Q: The target is a ChrR-like cupin domain-containing protein: MPKIFPGLGALDLAAVTFEPFRHGVEIARLSGEGDKGETALLRYAPGASVPMHEHTGLETILVLSGSQSDDDGTYRAGDLVLNHPGSRHRVWSEEGCTVLISWAAPVRILGEG

The starting design is a 70-residue helical minibinder: SDAEDLMSFIRAFMRAHVTVVKMMATSGEEKAYYRREAEKVIRFLQRLGRKNPKLAPATRAIISFLRANM

Predicted starting complex, target first:
Amino acid sequence: MPKIFPGLGALDLAAVTFEPFRHGVEIARLSGEGDKGETALLRYAPGASVPMHEHTGLETILVLSGSQSDDDGTYRAGDLVLNHPGSRHRVWSEEGCTVLISWAAPVRILGEG
Amino acid sequence: SDAEDLMSFIRAFMRAHVTVVKMMATSGEEKAYYRREAEKVIRFLQRLGRKNPKLAPATRAIISFLRANM
């Protein structure tokens, strides 16, 4: 049974238009000026992942519902994840998740092999 | 409404992120300006969390993020 972060998960995201972003991951872009960063909602289907990537600018993630994992832990609704420039990880979501995310600069995908 | 409060929260989240990036990238009086901007965002988030208790845990997370970088 998925657990919803009651305040954020209950708030109406149905009016938000998601579009494909990566295999198993959708995006709803909320604000962005390209090189100055972007704020978006990401929605991971159960089992979705993003390959190893490097953060080239500060990345801030707030988990709104479900959970998101990397090699350092699993993060659930209400958790704030801060990924500093130069850090690397791969990310997956067994149960699926929706997160609010801001990037100061685009990530660099390092490879899927 | 909850939808309006969520949008207010999303805007505050974006402001917090940009403000922290700016504080990390500046010094002197310019950094002091962004520190004051961070204080404004904290006060807004405190009010929003009181107004809508469903958002209180999220506002506290962002407040902690701002304070850690001031």

What is the site like?

A: It is mostly beta strands, where hydrophobic target residues such as L62, L64, L80 and L100 lie alongside the polar T60 and S102, with loops contributing L11, L13 and L58. All structures and binding changes here are computational predictions, not observations.

Q: The first trial makes H17R and P57S in the binder. What happens?

A: H17 is in helix 1 and P57 in helix 3, but the start cannot be placed reliably on the target, so their contacts are unknown. The variant comes out behind in the prediction. It has no reliable placement either, leaving the result unexplained.

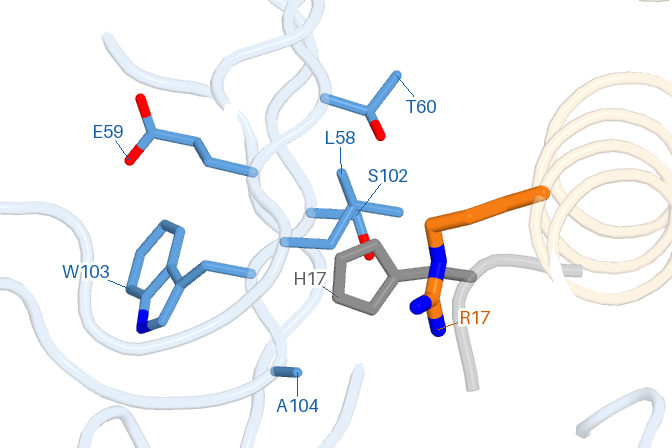
H17R near target L58, T60 and S102, with the old side chain gray, the new one orange and target residues blue. Here and below, any dashes link polar atoms that lie close in one sampled model; the text follows the consensus of the predictions, so the two can differ.

Q: What about F13A with P57I?

A: F13, in helix 1, likewise has no known partners. This variant is expected to be a weaker binder than the start. Alanine removes a large hydrophobic ring, but no dependable pose shows whether that matters.

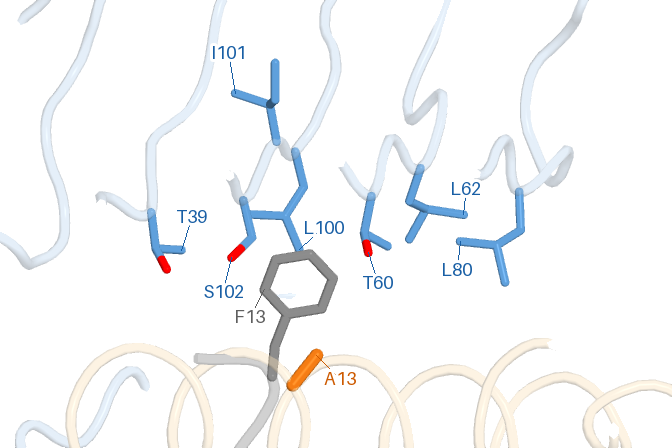
F13A, with target T60, L62 and L100.

Q: And F13L with V20M?

A: Both are helix 1 positions with undefined contacts. The prediction puts the pair behind the start. Both side chains stay hydrophobic, and the docking remains too uncertain to suggest a cause.

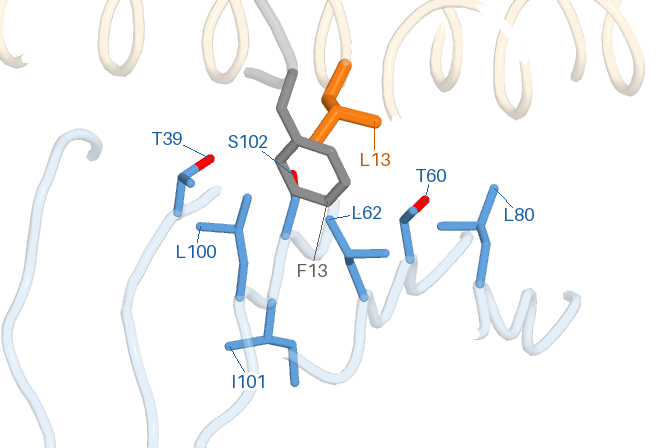
F13L beside target T60, L62 and L100.

Q: How does F13I fare with F65V?

A: These replace rings in helices 1 and 3, again without assigned partners, with smaller branched side chains. A weaker binder is expected. The pose is still unresolved, and the start remains the parent sequence.

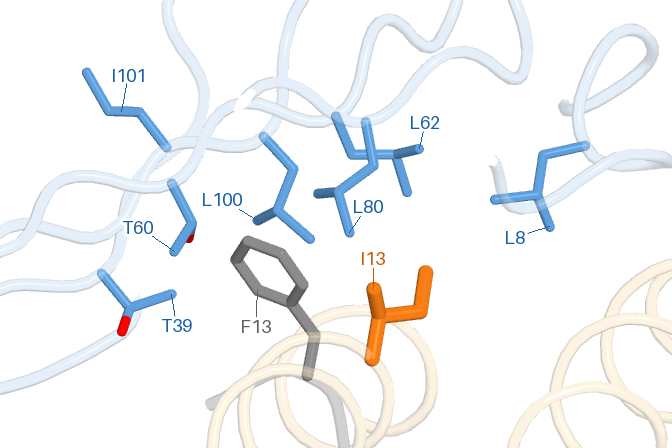
F13I among target T60, L62 and I101.

Q: What do F9L and A58Y do?

A: Neither F9 in helix 1 nor A58 in helix 3 has known contacts. The variant comes out far ahead in the prediction and becomes the parent sequence. It has a well-defined pose, with binder Y58 lying against target L62, L64 and G78 and hydrogen bonding to the L64 backbone. Binder L9 makes no consistent contact. The tyrosine plausibly anchors helix 3, although removing the ring at position 9 could also help.

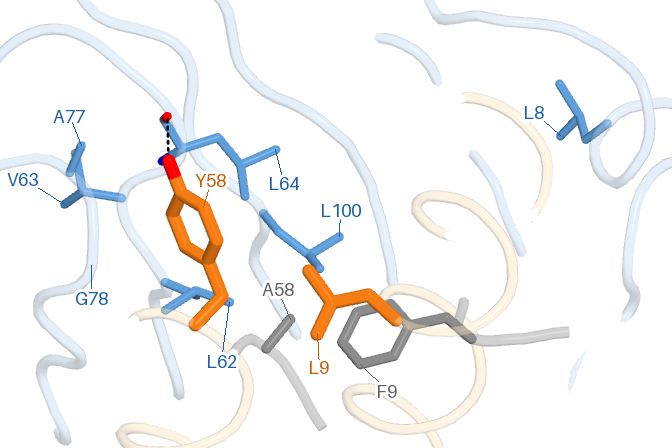
A58Y and F9L, with target L62, L64 and G78.

Q: From that parent sequence, what about H17Y and A61I?

A: Binder H17 rests on target L58 and S102 and hydrogen bonds to T60, while binder A61 grazes target L62, G78 and L80. The variant is expected to be a much weaker binder. Its placement becomes uncertain, perhaps because tyrosine cannot reproduce the histidine's hydrogen bond or isoleucine crowds the strands.

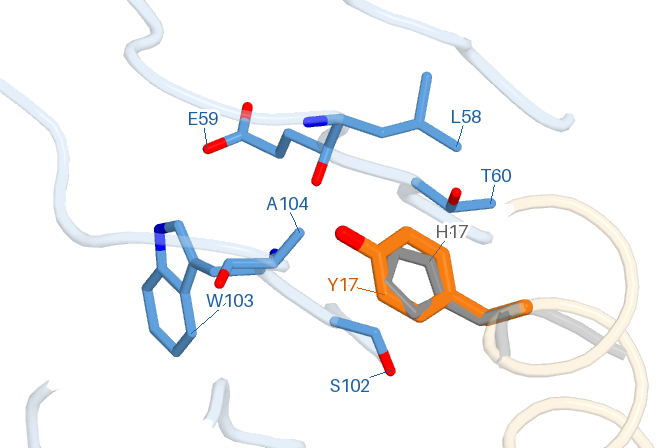
H17Y laid onto the parent sequence's pose, near target L58, T60 and S102.

Q: And M24W with A61L?

A: Binder M24, in helix 1, contacts target L58, and binder A61 has the same light contacts. This pair falls far behind in the prediction, with no dependable pose. Both substitutions add bulk, so crowding at either position is possible.

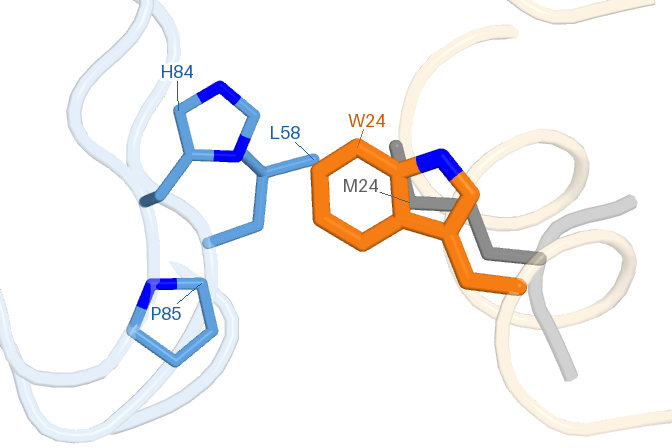
M24W beside target L58, H84 and P85.

Q: What happens with A3H and F13Y?

A: Binder A3, early in helix 1, has no regular partner, whereas F13 nestles against target T60, I61, L62, L100, I101 and S102. A much weaker binder is expected, and the docking turns unreliable. Burying a hydroxyl in this largely hydrophobic patch may be costly, though A3H is not ruled out.

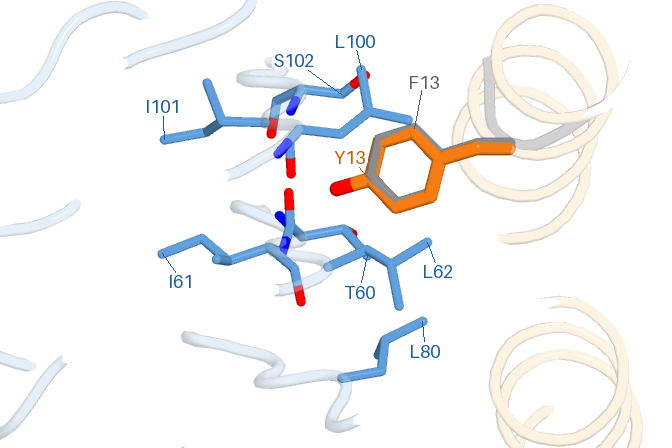
F13Y overlaid on the parent sequence's pose, with target T60, L62 and L100.

Q: How about M14I and P57S?

A: Binder M14, in helix 1, brushes target S31, T39 and S102, and binder P57 just reaches target G78. The prediction places the variant far behind. Binder I14 contacts target T39, binder S57 still grazes G78, and binder H17 gains target W103. These contacts do not explain the loss.

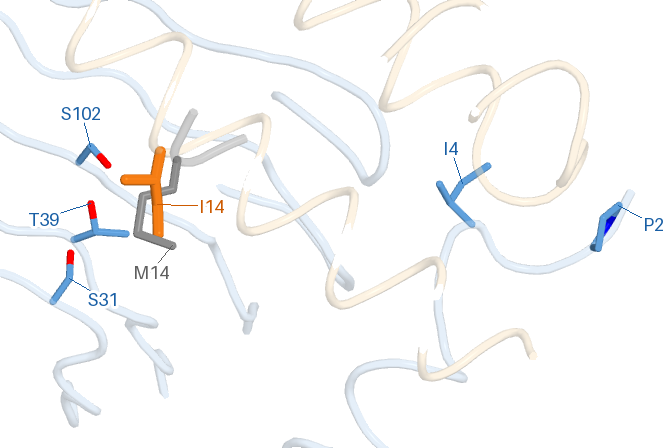
M14I near target S31, T39 and S102.

Q: What follows from M24L with I62N?

A: Binder M24 leans on target L58, and binder I62, in helix 3, on target L62. The result is expected to be a much weaker binder. It has no trustworthy pose. Polar asparagine probably suits a leucine neighbour poorly, but M24L may contribute too.

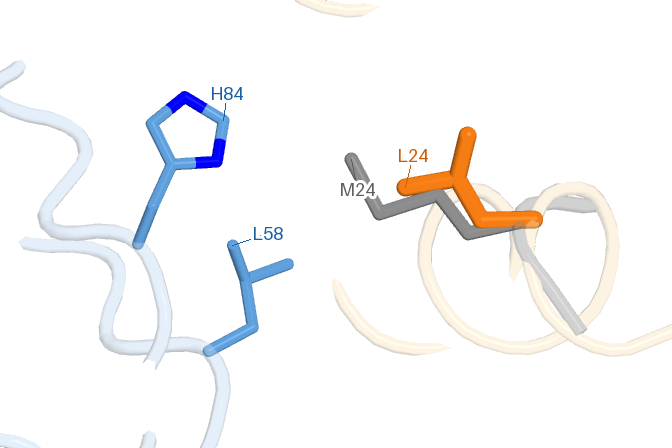
M24L laid onto the parent sequence's pose, beside target L58 and H84.

Q: And M14R with Y58I?

A: Binder M14 skims target S31, T39 and S102, while Y58 has its packing and hydrogen bond at target L64. The pair comes out far behind in the prediction. Binder R14 contacts target S31 and T39, hydrogen bonding to S31. Binder I58 meets target F5, L8 and L62, but its side chain cannot hydrogen bond, so losing the tyrosine's hold is a likely cause.

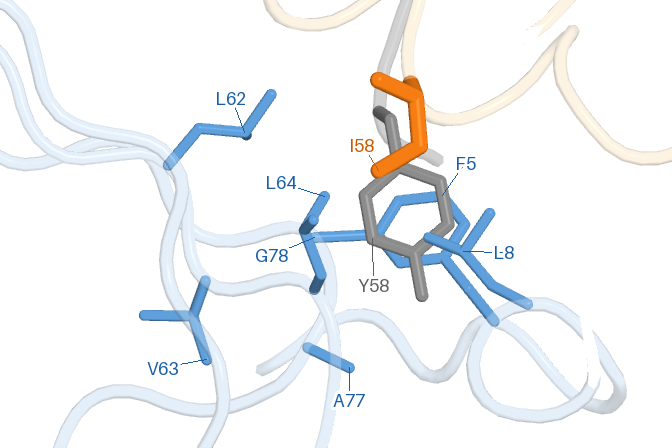
Y58I with target F5, L8, L62 and L64.

Q: What do F13V and R35D give?

A: Binder F13 covers the patch around target L62 and L100, and binder R35, in helix 2, has no lasting target contact. The expectation is a much weaker binder, with no settled pose. Valine may be too small for the patch, or the charge reversal may disturb the binder itself.

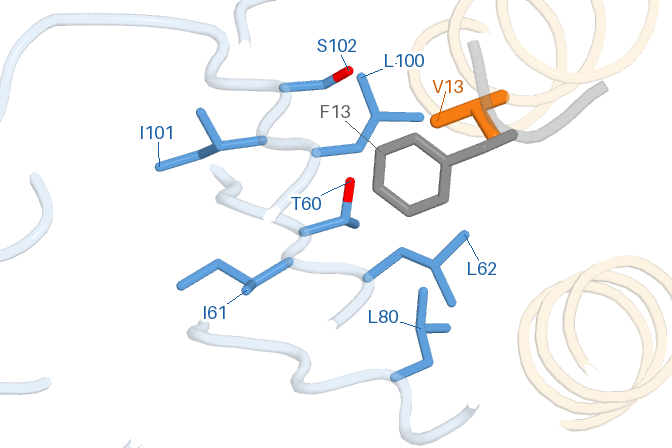
F13V among target T60, L62 and L100.

Q: What if M14R is paired with V18E?

A: Binder M14 lightly touches target S31, T39 and S102, and V18, a helical turn along, has no stable partner. This variant comes out ahead in the prediction and becomes the parent sequence. Binder R14 forms a salt bridge with target D35 and contacts T39, binder H17 gains target W103, and binder E18 makes no persistent contact. The charge pairing may help, but neither substitution is tested alone.

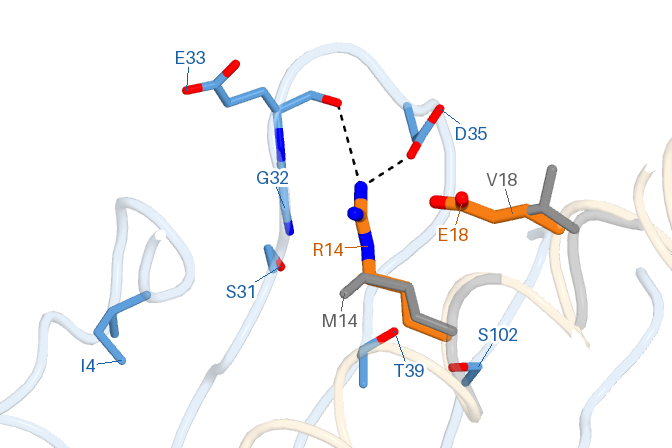
M14R and V18E near target S31, D35 and T39.

Q: How do F13E and A61L compare with that?

A: Binder F13 occupies its usual patch, and A61 sits lightly by target L62, G78 and L80. The variant lands far behind in the prediction and cannot be docked with confidence. Burying a charge among leucines is probably unfavorable, and the larger residue at 61 may add crowding.

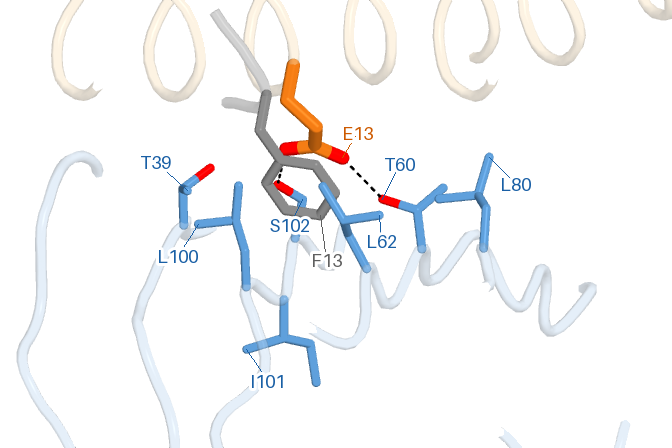
F13E beside target T60, L62 and L100.

Q: What about L6F with F65M?

A: Binder L6, in helix 1, only grazes target L13, and binder F65 lies against target T60, L80 and L82. The variant is expected to be a stronger binder and becomes the parent sequence. Binder F6 reaches target L11, L13, L41 and L64, binder M65 keeps the old ring's partners, and binder V20 gains target L58. Fuller packing against the leucines is a plausible reason, though methionine's flexibility could also help.

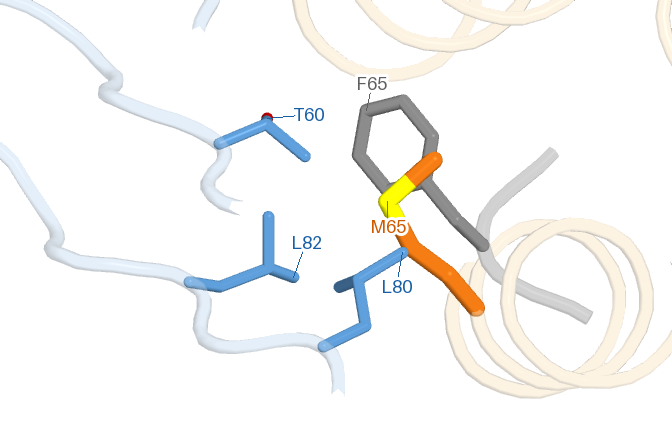
F65M with target T60, L80 and L82.

Q: And D2E with A3M?

A: At the start of helix 1, D2 rests against target L11, which binder A3 brushes. The pair comes out about level in the prediction, so the parent sequence stays. Binder M3 now contacts L11, E2 has no regular partner, and F6 loses target L13. The gains and losses may cancel.

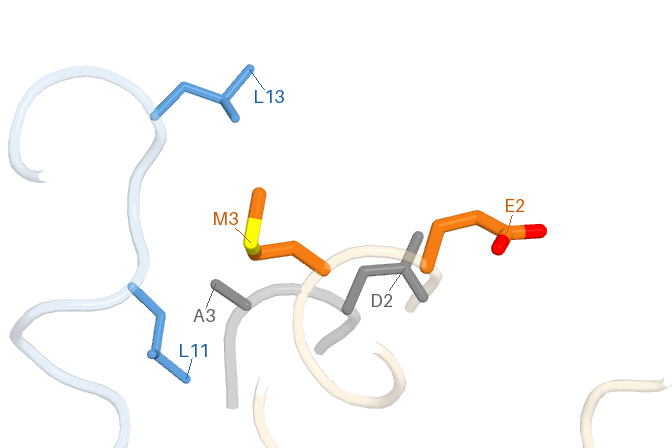
A3M and D2E near target L11 and L13.

Q: What happens with A61H and I62V?

A: Binder A61 now sits against target L80, and binder I62 against target L62. A much weaker binder is expected. Binder H61 contacts target G78 and hydrogen bonds to its backbone, and binder F13 picks up target I61, but binder V62 only skims target L62 and L80. The new bond seemingly fails to offset looser hydrophobic packing.

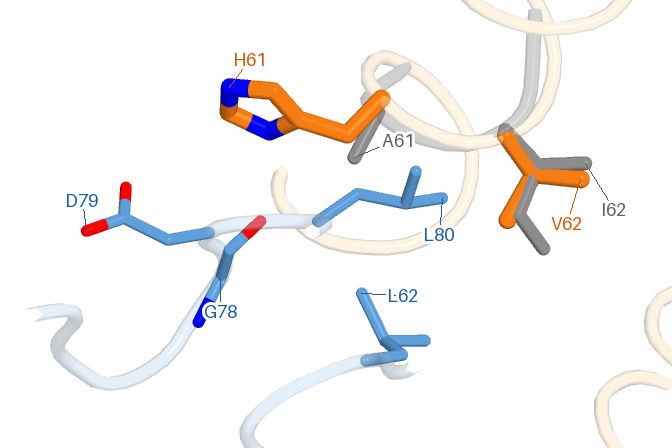
A61H and I62V beside target L62, G78 and L80.

Q: Which design ranks highest overall?

A: The one carrying L6F, F9L, M14R, V18E, A58Y and F65M, which has a confidently modelled interface and is expected to be a much stronger binder than the start: SDAEDFMSLIRAFRRAHETVVKMMATSGEEKAYYRREAEKVIRFLQRLGRKNPKLAPYTRAIISMLRANM

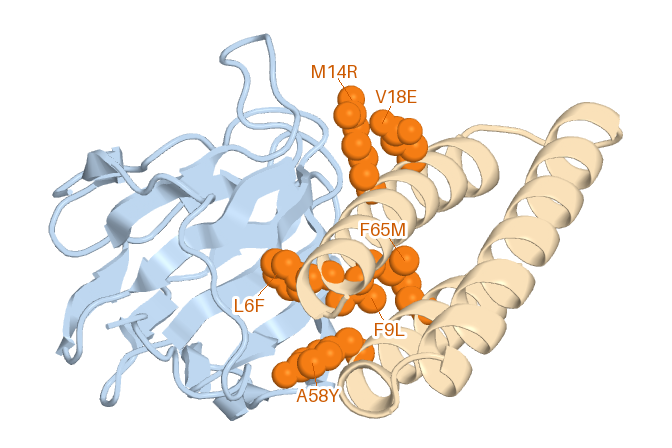
The final complex, with the target pale blue, the binder pale orange and side chains that differ from the start as orange spheres.

Q: What does this target want from a binder?

A: The predictions favor two helices laying hydrophobic side chains across the strands, with well-placed hydrogen bonds. On helix 1, aromatic F6 meets the target leucines around L41, and aromatic F13 covers target T60, L62 and L100. Binder I10 contacts target L30 and L100, while binder V20, V21 and M24 gather around target L58. Binder H17 hydrogen bonds to target T60, and R14 suits the polar edge at target S31 and T39, although its salt bridge is absent from the final model.

On helix 3, they favor tyrosine at 58 for packing and a bond to the target L64 backbone, small alanine at 61, and hydrophobic I62 and M65 against target L62 and L80, respectively.

They disfavor replacing binder F13, H17, M24 or Y58, enlarging A61, and making I62 smaller or polar. Because the substitutions come in pairs, each of those cautions is an inference.